# Side-chain changes in a minibinder against UPF0102 protein ENW42_04655

A helical isoleucine, with arginines and small alanines nearby, sits at the center of the site studied here on UPF0102 protein ENW42_04655 from an Armatimonadota bacterium. Binding has not been measured; all structures and outcomes are computed predictions.

Target sequence: MPTPRSRLGRSAEIAAAAELGRCGYRIITSNYRCRYGEIDLIAREGDCLVFVEVRCKRTDSFGSPAESITISKQRKLITTAQYYLKECASEDISCRFDVVEVVLSEGKLVVREIIRDAFSL

Starting binder, 80 residues: SPTIREIVRRLATLIFENGVDSEELRKLLYSIMEDWSGGINPPEKIRQQKVDALKRFAEENKDKKDLSEALKLLAGAVAQ

The predicted pose of the binder on its target:
């Protein structure tokens, strides 16, 4: 049986996808997984391929989502994204990493912030 | 549509609060969001399959009134 924390993360990803759609992103893939790791959402914004990490916090937690992602986690995401690019895209495609902060506020999952270009390859 | 975005956002909360953890429902919602954000209308048969699936999930969760109602609302929005 899934835990409340894992269910929260999965529900937060749904909320993130809905808000990204409102903001002009086109969702391509959810929950991409390969031998190097996983990526929560892969989307396009215009001509840019965007790898998205979704973070969920309660309202009374503070801190930037980009500041919370460790160097080790960033490297794993980069390696996973590079594998996706080899499999599914040309070497010349523009790409970036975004972080979406979802908060559980007054019983609702709400996107609080979208940090575009949170870190680089 | 703004209506689809709002209903899916509400569904994220309702799914969590009602303890629902269905990979099939998640994938269905993602596929609906993909259609909507891409501006591409799927073939009518595929769209109807998604509508029927939403109605099935609404029935399976009829004891969770707010969740079932939101699933039915999304089915109506997708049917248009």
């Amino acid at each position: 049986m899934p835990t409340p924390r894992s269910r929260l993360g999965r529900s937060a990803e749904i909320a993130a996808a809905a808000e990204l759609g409102r903001c002009g992103y086109r969702i391509i893939t959810s929950n991409y997984r390969c031998r190097y790791g996983e990526i929560d959402l892969i989307a396009r914004e215009g001509d840019c391929l965007v790898f998205v990490e979704v973070r969920c916090k309660r309202t009374d937690s503070f801190g930037s989502p980009a500041e919370s992602i460790t160097i080790s986690k960033q490297r794993k995401l980069i390696t996973t994204a590079q594998y996706y690019l080899k499999e599914c895209a040309s070497e010349d495609i523009s790409c970036r990493f975004d972080v979406v902060e979802v908060v559980l506020s007054e019983g609702k999952l709400v996107v609080r912030e979208i940090i575009r270009d949170a870190f680089s390859l | 549509s703004p209506t689809i975005r709002e209903i899916v956002r509400r569904l994220a909360t309702l799914i969590f609060e009602n303890g629902v953890d269905s990979e099939e429902l998640r994938k269905l919602l993602y596929s609906i969001m993909e259609d909507w954000s891409g501006g591409i209308n799927p073939p009518e048969k595929i769209r109807q399959q998604k509508v029927d699936a939403l109605k099935r999930f609404a029935e399976e969760n009829k004891d969770k009134k707010d969740l079932s109602e939101a699933l039915k609302l999304l089915a109506g929005a997708v049917a248009q």

The binder's first two helices lie against the target helix that bears this isoleucine, Ile14, and the loop between them meets target Arg7 and Arg10. Each mutant is made from the current lead and compared with it, beginning with the starting binder.

(1) Computationally, the binder carrying phenylalanine in place of Glu17 binds comparably to the current lead. On helix 1, the glutamate only grazes target Gly107, whereas the ring rests against Gly107 and Leu104. The added nonpolar contact brings no evident benefit, and the change is not kept.

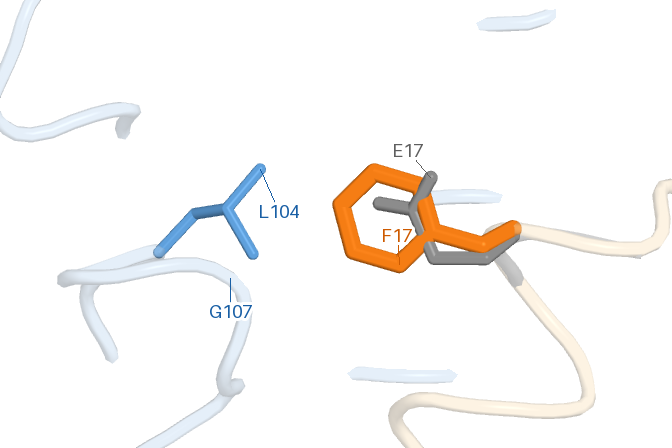
Phenylalanine (orange) in place of binder Glu17 (gray), with target Leu104 and Gly107 (blue). Throughout, dashed lines are the polar contacts of just the one model drawn; a bond that most other predictions lack is treated as absent in the text.

(2) In the model, asparagine in place of Asp21 renders the binder far less sticky toward the target. The loop aspartate touches target Arg7 and forms a salt bridge with Arg10. Asparagine touches target Pro2 and Arg7 but loses the bridge. Since the side chains are similar in size, the missing charge is the likely cause.

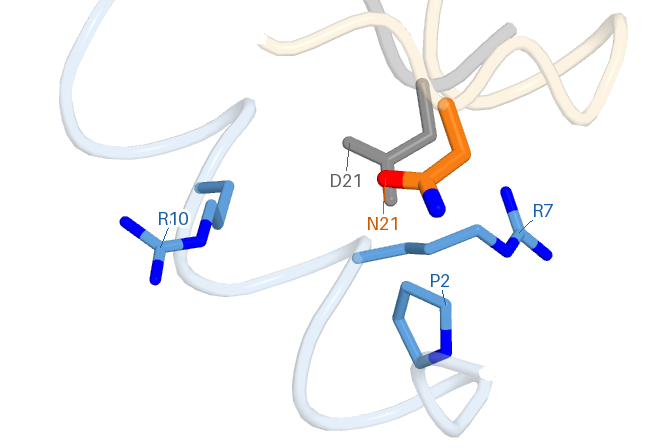
Asparagine in place of binder Asp21, with target Pro2, Arg7 and Arg10.

(3) Put simply, leucine in place of Met33 is predicted to make the binder stick more tightly. This helix 2 position extends its contact from target Ala18 to Ala17 as well, and binder Glu34 gains hydrogen bonds to target Ser30. Leucine's branched tip may fit the flat alanine surface better. This mutant becomes the current lead.

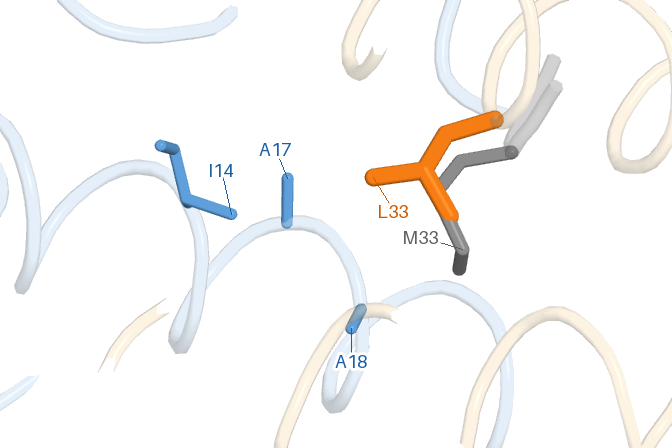
Leucine in place of binder Met33, with target Ile14, Ala17 and Ala18.

(4) With tryptophan in place of Asp21 and valine in place of Leu33, computed binding compares unfavorably with the current lead. Tryptophan spreads over target Met1, Pro2, Arg7 and Arg10 without a salt bridge, while the shorter valine keeps target Ala17 but loses Ala18. Binder Phe16 also loses its backbone hydrogen bond to target Arg7. Either change could be responsible.

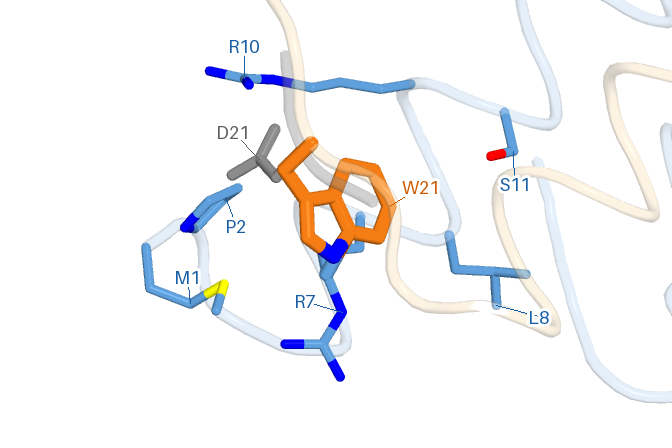
Tryptophan in place of binder Asp21, with target Met1, Pro2, Arg7 and Arg10.

(5) Phenylalanine in place of Ile15 renders the modelled binder less sticky. The helix 1 isoleucine only brushes target Ser11 and Ile14. The ring presses on Ile14, but binder Glu34 and Ser37 lose hydrogen bonds to target Ser30 and Ile27, suggesting that the extra bulk shifts helix 2 against the target strand.

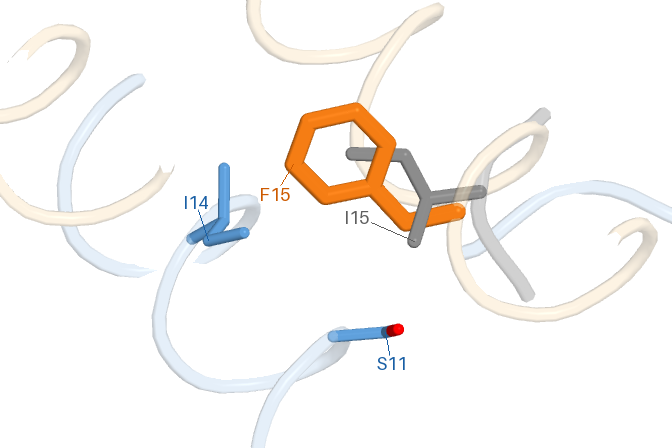
Phenylalanine in place of binder Ile15, with target Ser11 and Ile14.

(6) With lysine in place of Arg26 and glutamine in place of Glu34, the binder is expected to stick much as before. On helix 2, lysine keeps target Ile14 and hydrogen-bonds to Asn31, but exchanges one like-charged neighbor, target Arg10, for another, target Arg5. Glutamine bonds to the backbone of target Ile28 instead of to Ser30. These trades may cancel, and neither change is kept.

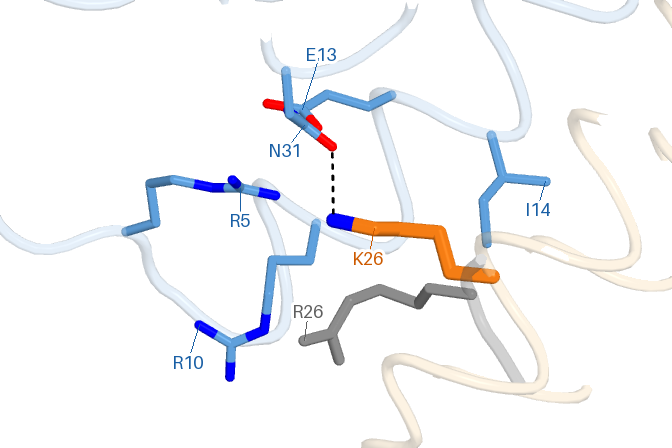
Lysine in place of binder Arg26, with target Arg5, Arg10, Ile14 and Asn31.

(7) Computationally, the binder carrying glutamine in place of Glu17 binds more favorably than the current lead. A glancing contact becomes a hydrogen bond to the backbone of target Gly107. The amide can donate such a bond, unlike the glutamate or phenylalanine side chain, which plausibly explains the gain. This mutant becomes the current lead.

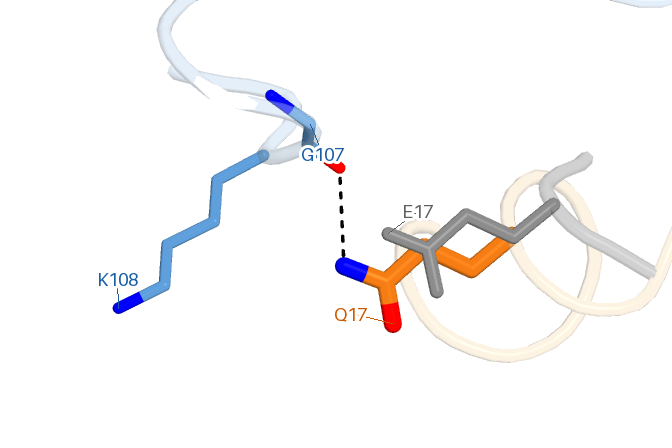
Glutamine in place of binder Glu17, with target Gly107 and Lys108.

(8) In the model, alanine in place of Phe16 renders the binder far less sticky. The helix 1 phenylalanine lies against target Arg7, Leu8, Ser11 and Leu104, and has a backbone hydrogen bond to Arg7. Alanine loses that bond and scarcely reaches the target, presumably leaving a hollow unfilled.

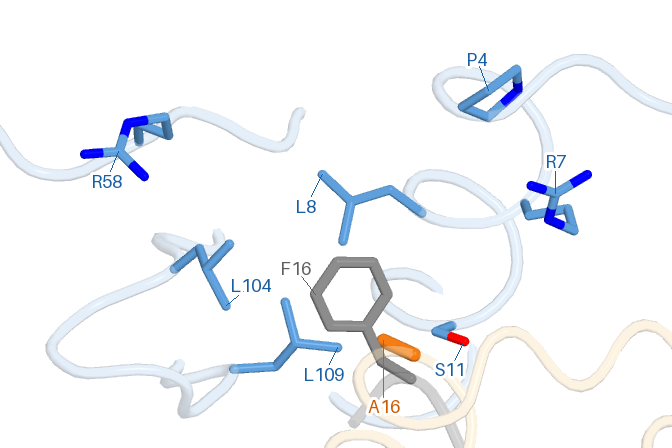
Alanine in place of binder Phe16, with target Arg7, Leu8, Ser11 and Leu104.

(9) Isoleucine in place of Phe16 is predicted to make the binder stick much less tightly. It keeps target Leu8 and Ser11 but loses Arg7 and Leu104, and a new salt bridge from binder Asp21 to target Arg7 does not compensate. Hydrophobicity without the ring's reach appears insufficient.

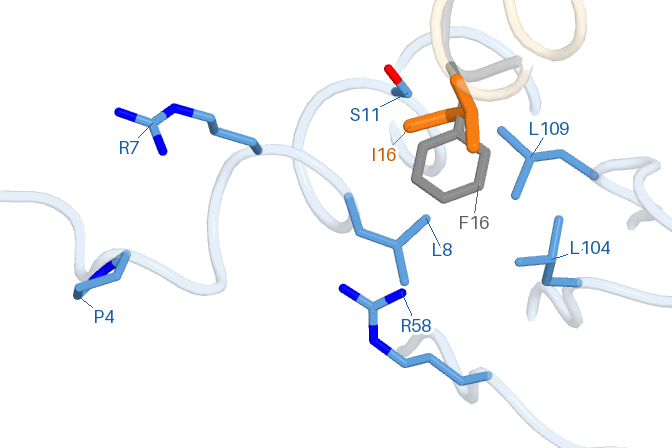
Isoleucine in place of binder Phe16, with target Arg7, Leu8, Ser11 and Leu104.

(10) With glutamine in place of Ala12, computed binding is far less favorable than for the current lead. The helix 1 alanine nestles against target Ile14 and Ala15. The mutant cannot be placed reliably on the target, so its contacts are unknown, but a long polar side chain probably has no room between the helices.

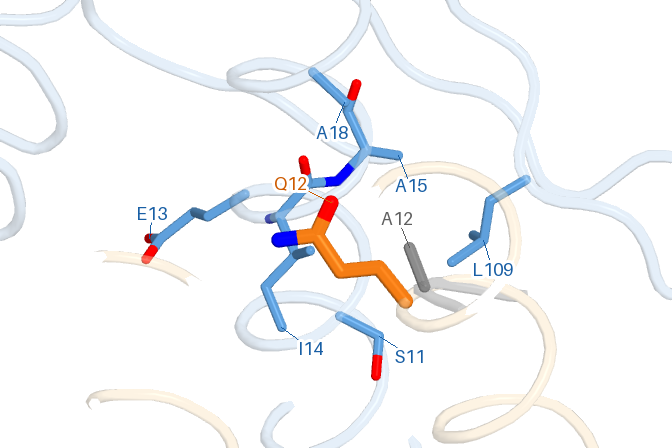
Glutamine in place of binder Ala12, overlaid on the earlier design's pose, with target Ser11, Ile14, Ala15 and Ala18.

(11) Threonine in place of Ala12 renders the modelled binder far less sticky. Threonine still touches target Ile14 and Ala15, although binder Arg5 loses its hydrogen bond to the backbone of target Gly21. The contacts hardly explain so large a drop; crowding or a buried hydroxyl might.

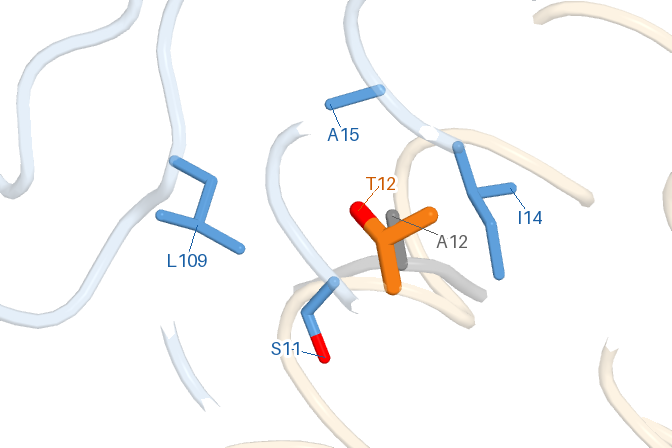
Threonine in place of binder Ala12, with target Ser11, Ile14, Ala15 and Leu109.

(12) With tyrosine in place of Phe16 and isoleucine in place of Tyr30, the binder is expected to stick about as before. Tyrosine preserves the ring's contacts and adds a hydrogen bond to target Arg58. On helix 2, isoleucine keeps target Ser30 but loses Glu13, Ile14 and Ala17, while binder Arg26 gains a salt bridge to target Glu13. Gains may offset losses, and neither change is kept.

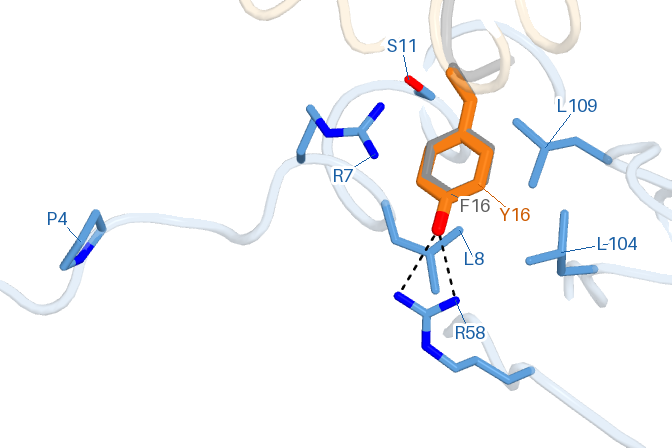
Tyrosine in place of binder Phe16, with target Arg7, Leu8, Arg58 and Leu104.

(13) Computationally, the binder carrying aspartate in place of Ser37 binds comparably to the current lead, which stands. The helix 2 serine touches target Arg26 and Ile27 and hydrogen-bonds to the latter's backbone. Aspartate touches only target Arg26, with no salt bridge, so the serine's bond seems dispensable.

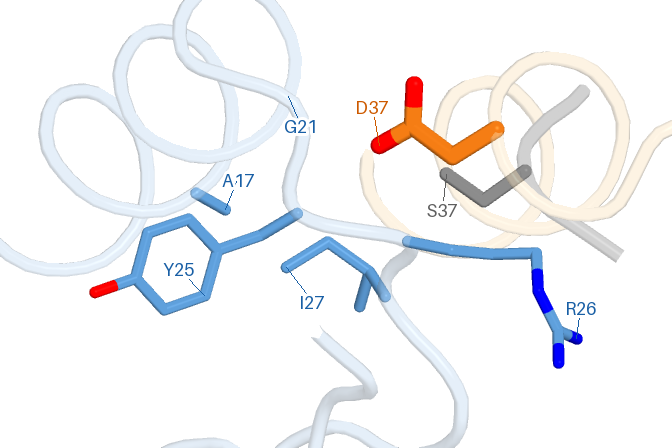
Aspartate in place of binder Ser37, with target Arg26 and Ile27.

(14) In the model, valine in place of Phe16 renders the binder far less sticky. Valine touches target Leu8 and Leu109 but gives up Arg7, Ser11 and Leu104. Like isoleucine, it branches close to the backbone and seems unable to fill the space occupied by a flat ring.

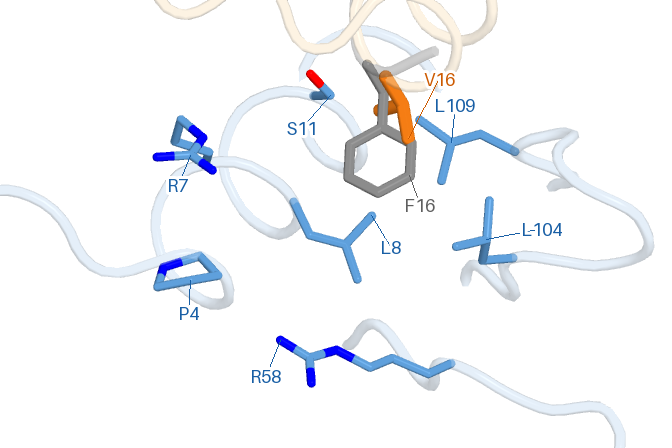
Valine in place of binder Phe16, with target Arg7, Leu8, Leu104 and Leu109.

(15) Put simply, serine in place of Asp21 is predicted to make the binder stick less tightly. Serine touches target Pro2 and Arg7 but, like asparagine and tryptophan, lacks the salt bridge to Arg10. Binder Arg26 gains polar contacts with target Glu13 and Asn31, which may soften the loss.

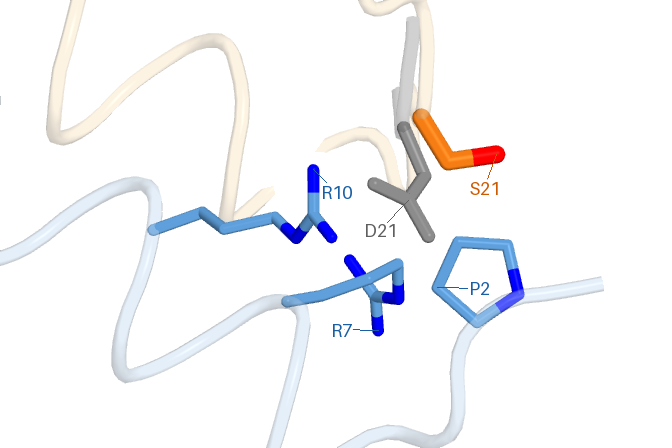
Serine in place of binder Asp21, with target Pro2, Arg7 and Arg10.

(16) With alanine in place of Ile15, computed binding is comparable to that of the current lead. Isoleucine skims target Arg7 and Ser11, and alanine only Arg7. This marginal position apparently tolerates shrinking better than the bulk of phenylalanine. The change is not kept.

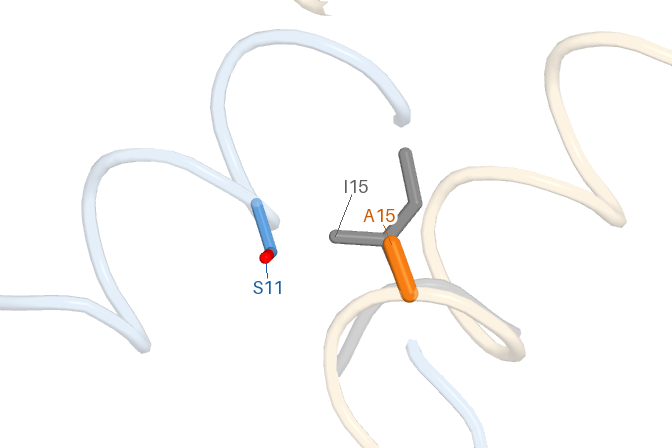
Alanine in place of binder Ile15, with target Ser11.

(17) Arginine in place of Ser37 renders the modelled binder less sticky. It lies against target Gly21, Gly24 and Arg26 and loses the hydrogen bond to Ile27. Because aspartate loses that bond without penalty, the likelier cause is a long, positive side chain beside target Arg26.

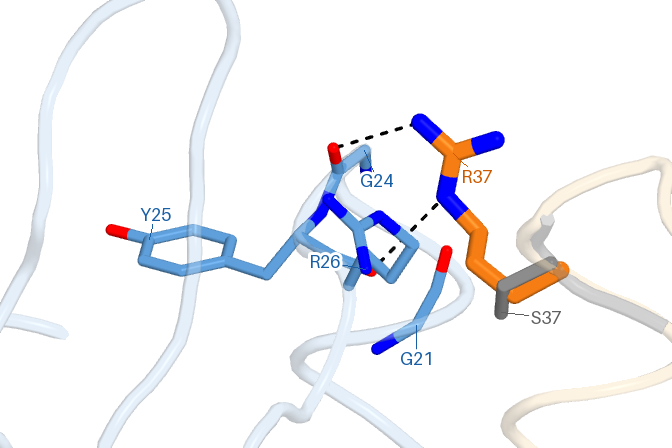
Arginine in place of binder Ser37, with the old binder overlaid on the new pose, beside target Gly21, Gly24, Tyr25 and Arg26.

(18) With tyrosine in place of Arg5 and leucine in place of Ser37, the binder is expected to stick much as before. On helix 1, tyrosine keeps target Gly21 and Arg22, while leucine keeps target Arg26 and Ile27 and adds Gly21. Both positions give up hydrogen bonds to the target backbone, perhaps balanced by nonpolar contact. Neither change is kept.

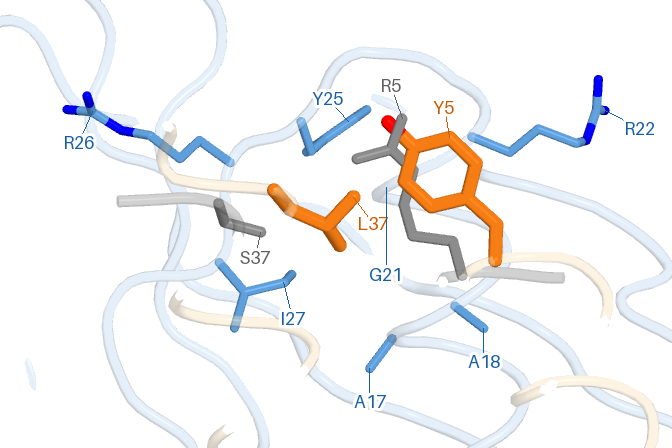
Tyrosine in place of binder Arg5 and leucine in place of Ser37, with target Gly21, Arg22, Arg26 and Ile27.

(19) Computationally, the binder carrying proline in place of Arg5 and alanine in place of Arg9 binds more favorably than the current lead. Proline leaves target Gly21 and rests on Ala18 and Arg22, position 9 stays peripheral, and binder Trp36 now meets target Gly21. Less positive charge facing an arginine-rich site may help, as may the new packing, but neither change can be credited alone. Both are kept.

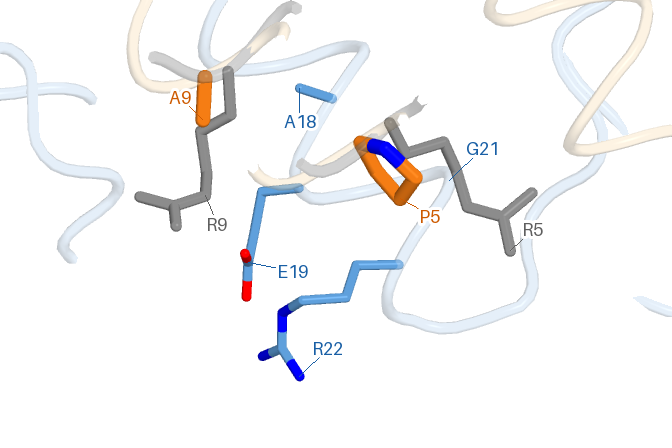
Proline in place of binder Arg5 and alanine in place of Arg9, with target Ala18, Glu19, Gly21 and Arg22.

The best design overall carries Pro5, Ala9, Gln17 and Leu33. It is predicted to bind far better than the starting binder, and its interface is modelled with confidence.

Final sequence: SPTIPEIVARLATLIFQNGVDSEELRKLLYSILEDWSGGINPPEKIRQQKVDALKRFAEENKDKKDLSEALKLLAGAVAQ

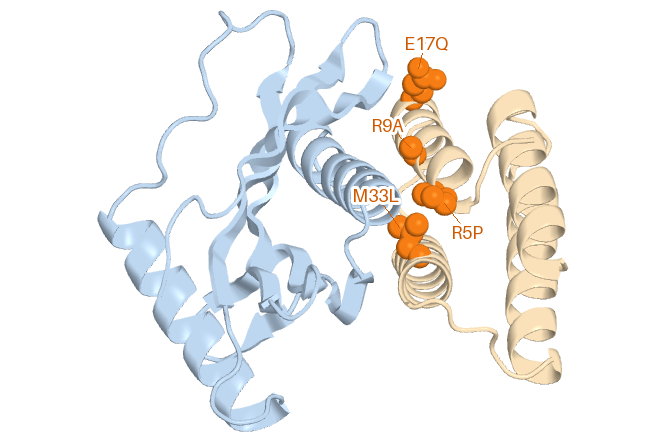
The final complex, with the target pale blue, the binder pale orange and side chains that differ from the start as orange spheres.

The predictions depend most on binder positions 12, 16 and 21. They favor a small alanine at 12 against target Ile14 and Ala15, an aromatic ring at 16 spanning target Arg7, Leu8 and Leu104, and a negative aspartate at 21 paired with target Arg10. Phenylalanine is the best-supported ring, since tyrosine appears only alongside another change.

Around this core, the predictions favor leucine at 33 over the target's alanines, glutamine at 17 as a hydrogen-bond donor to target Gly107, and proline at 5 together with alanine at 9. They disfavor larger polar residues at 12, aliphatic residues at 16, neutral residues at 21, a bulky ring at 15, and arginine at 37 beside target Arg26.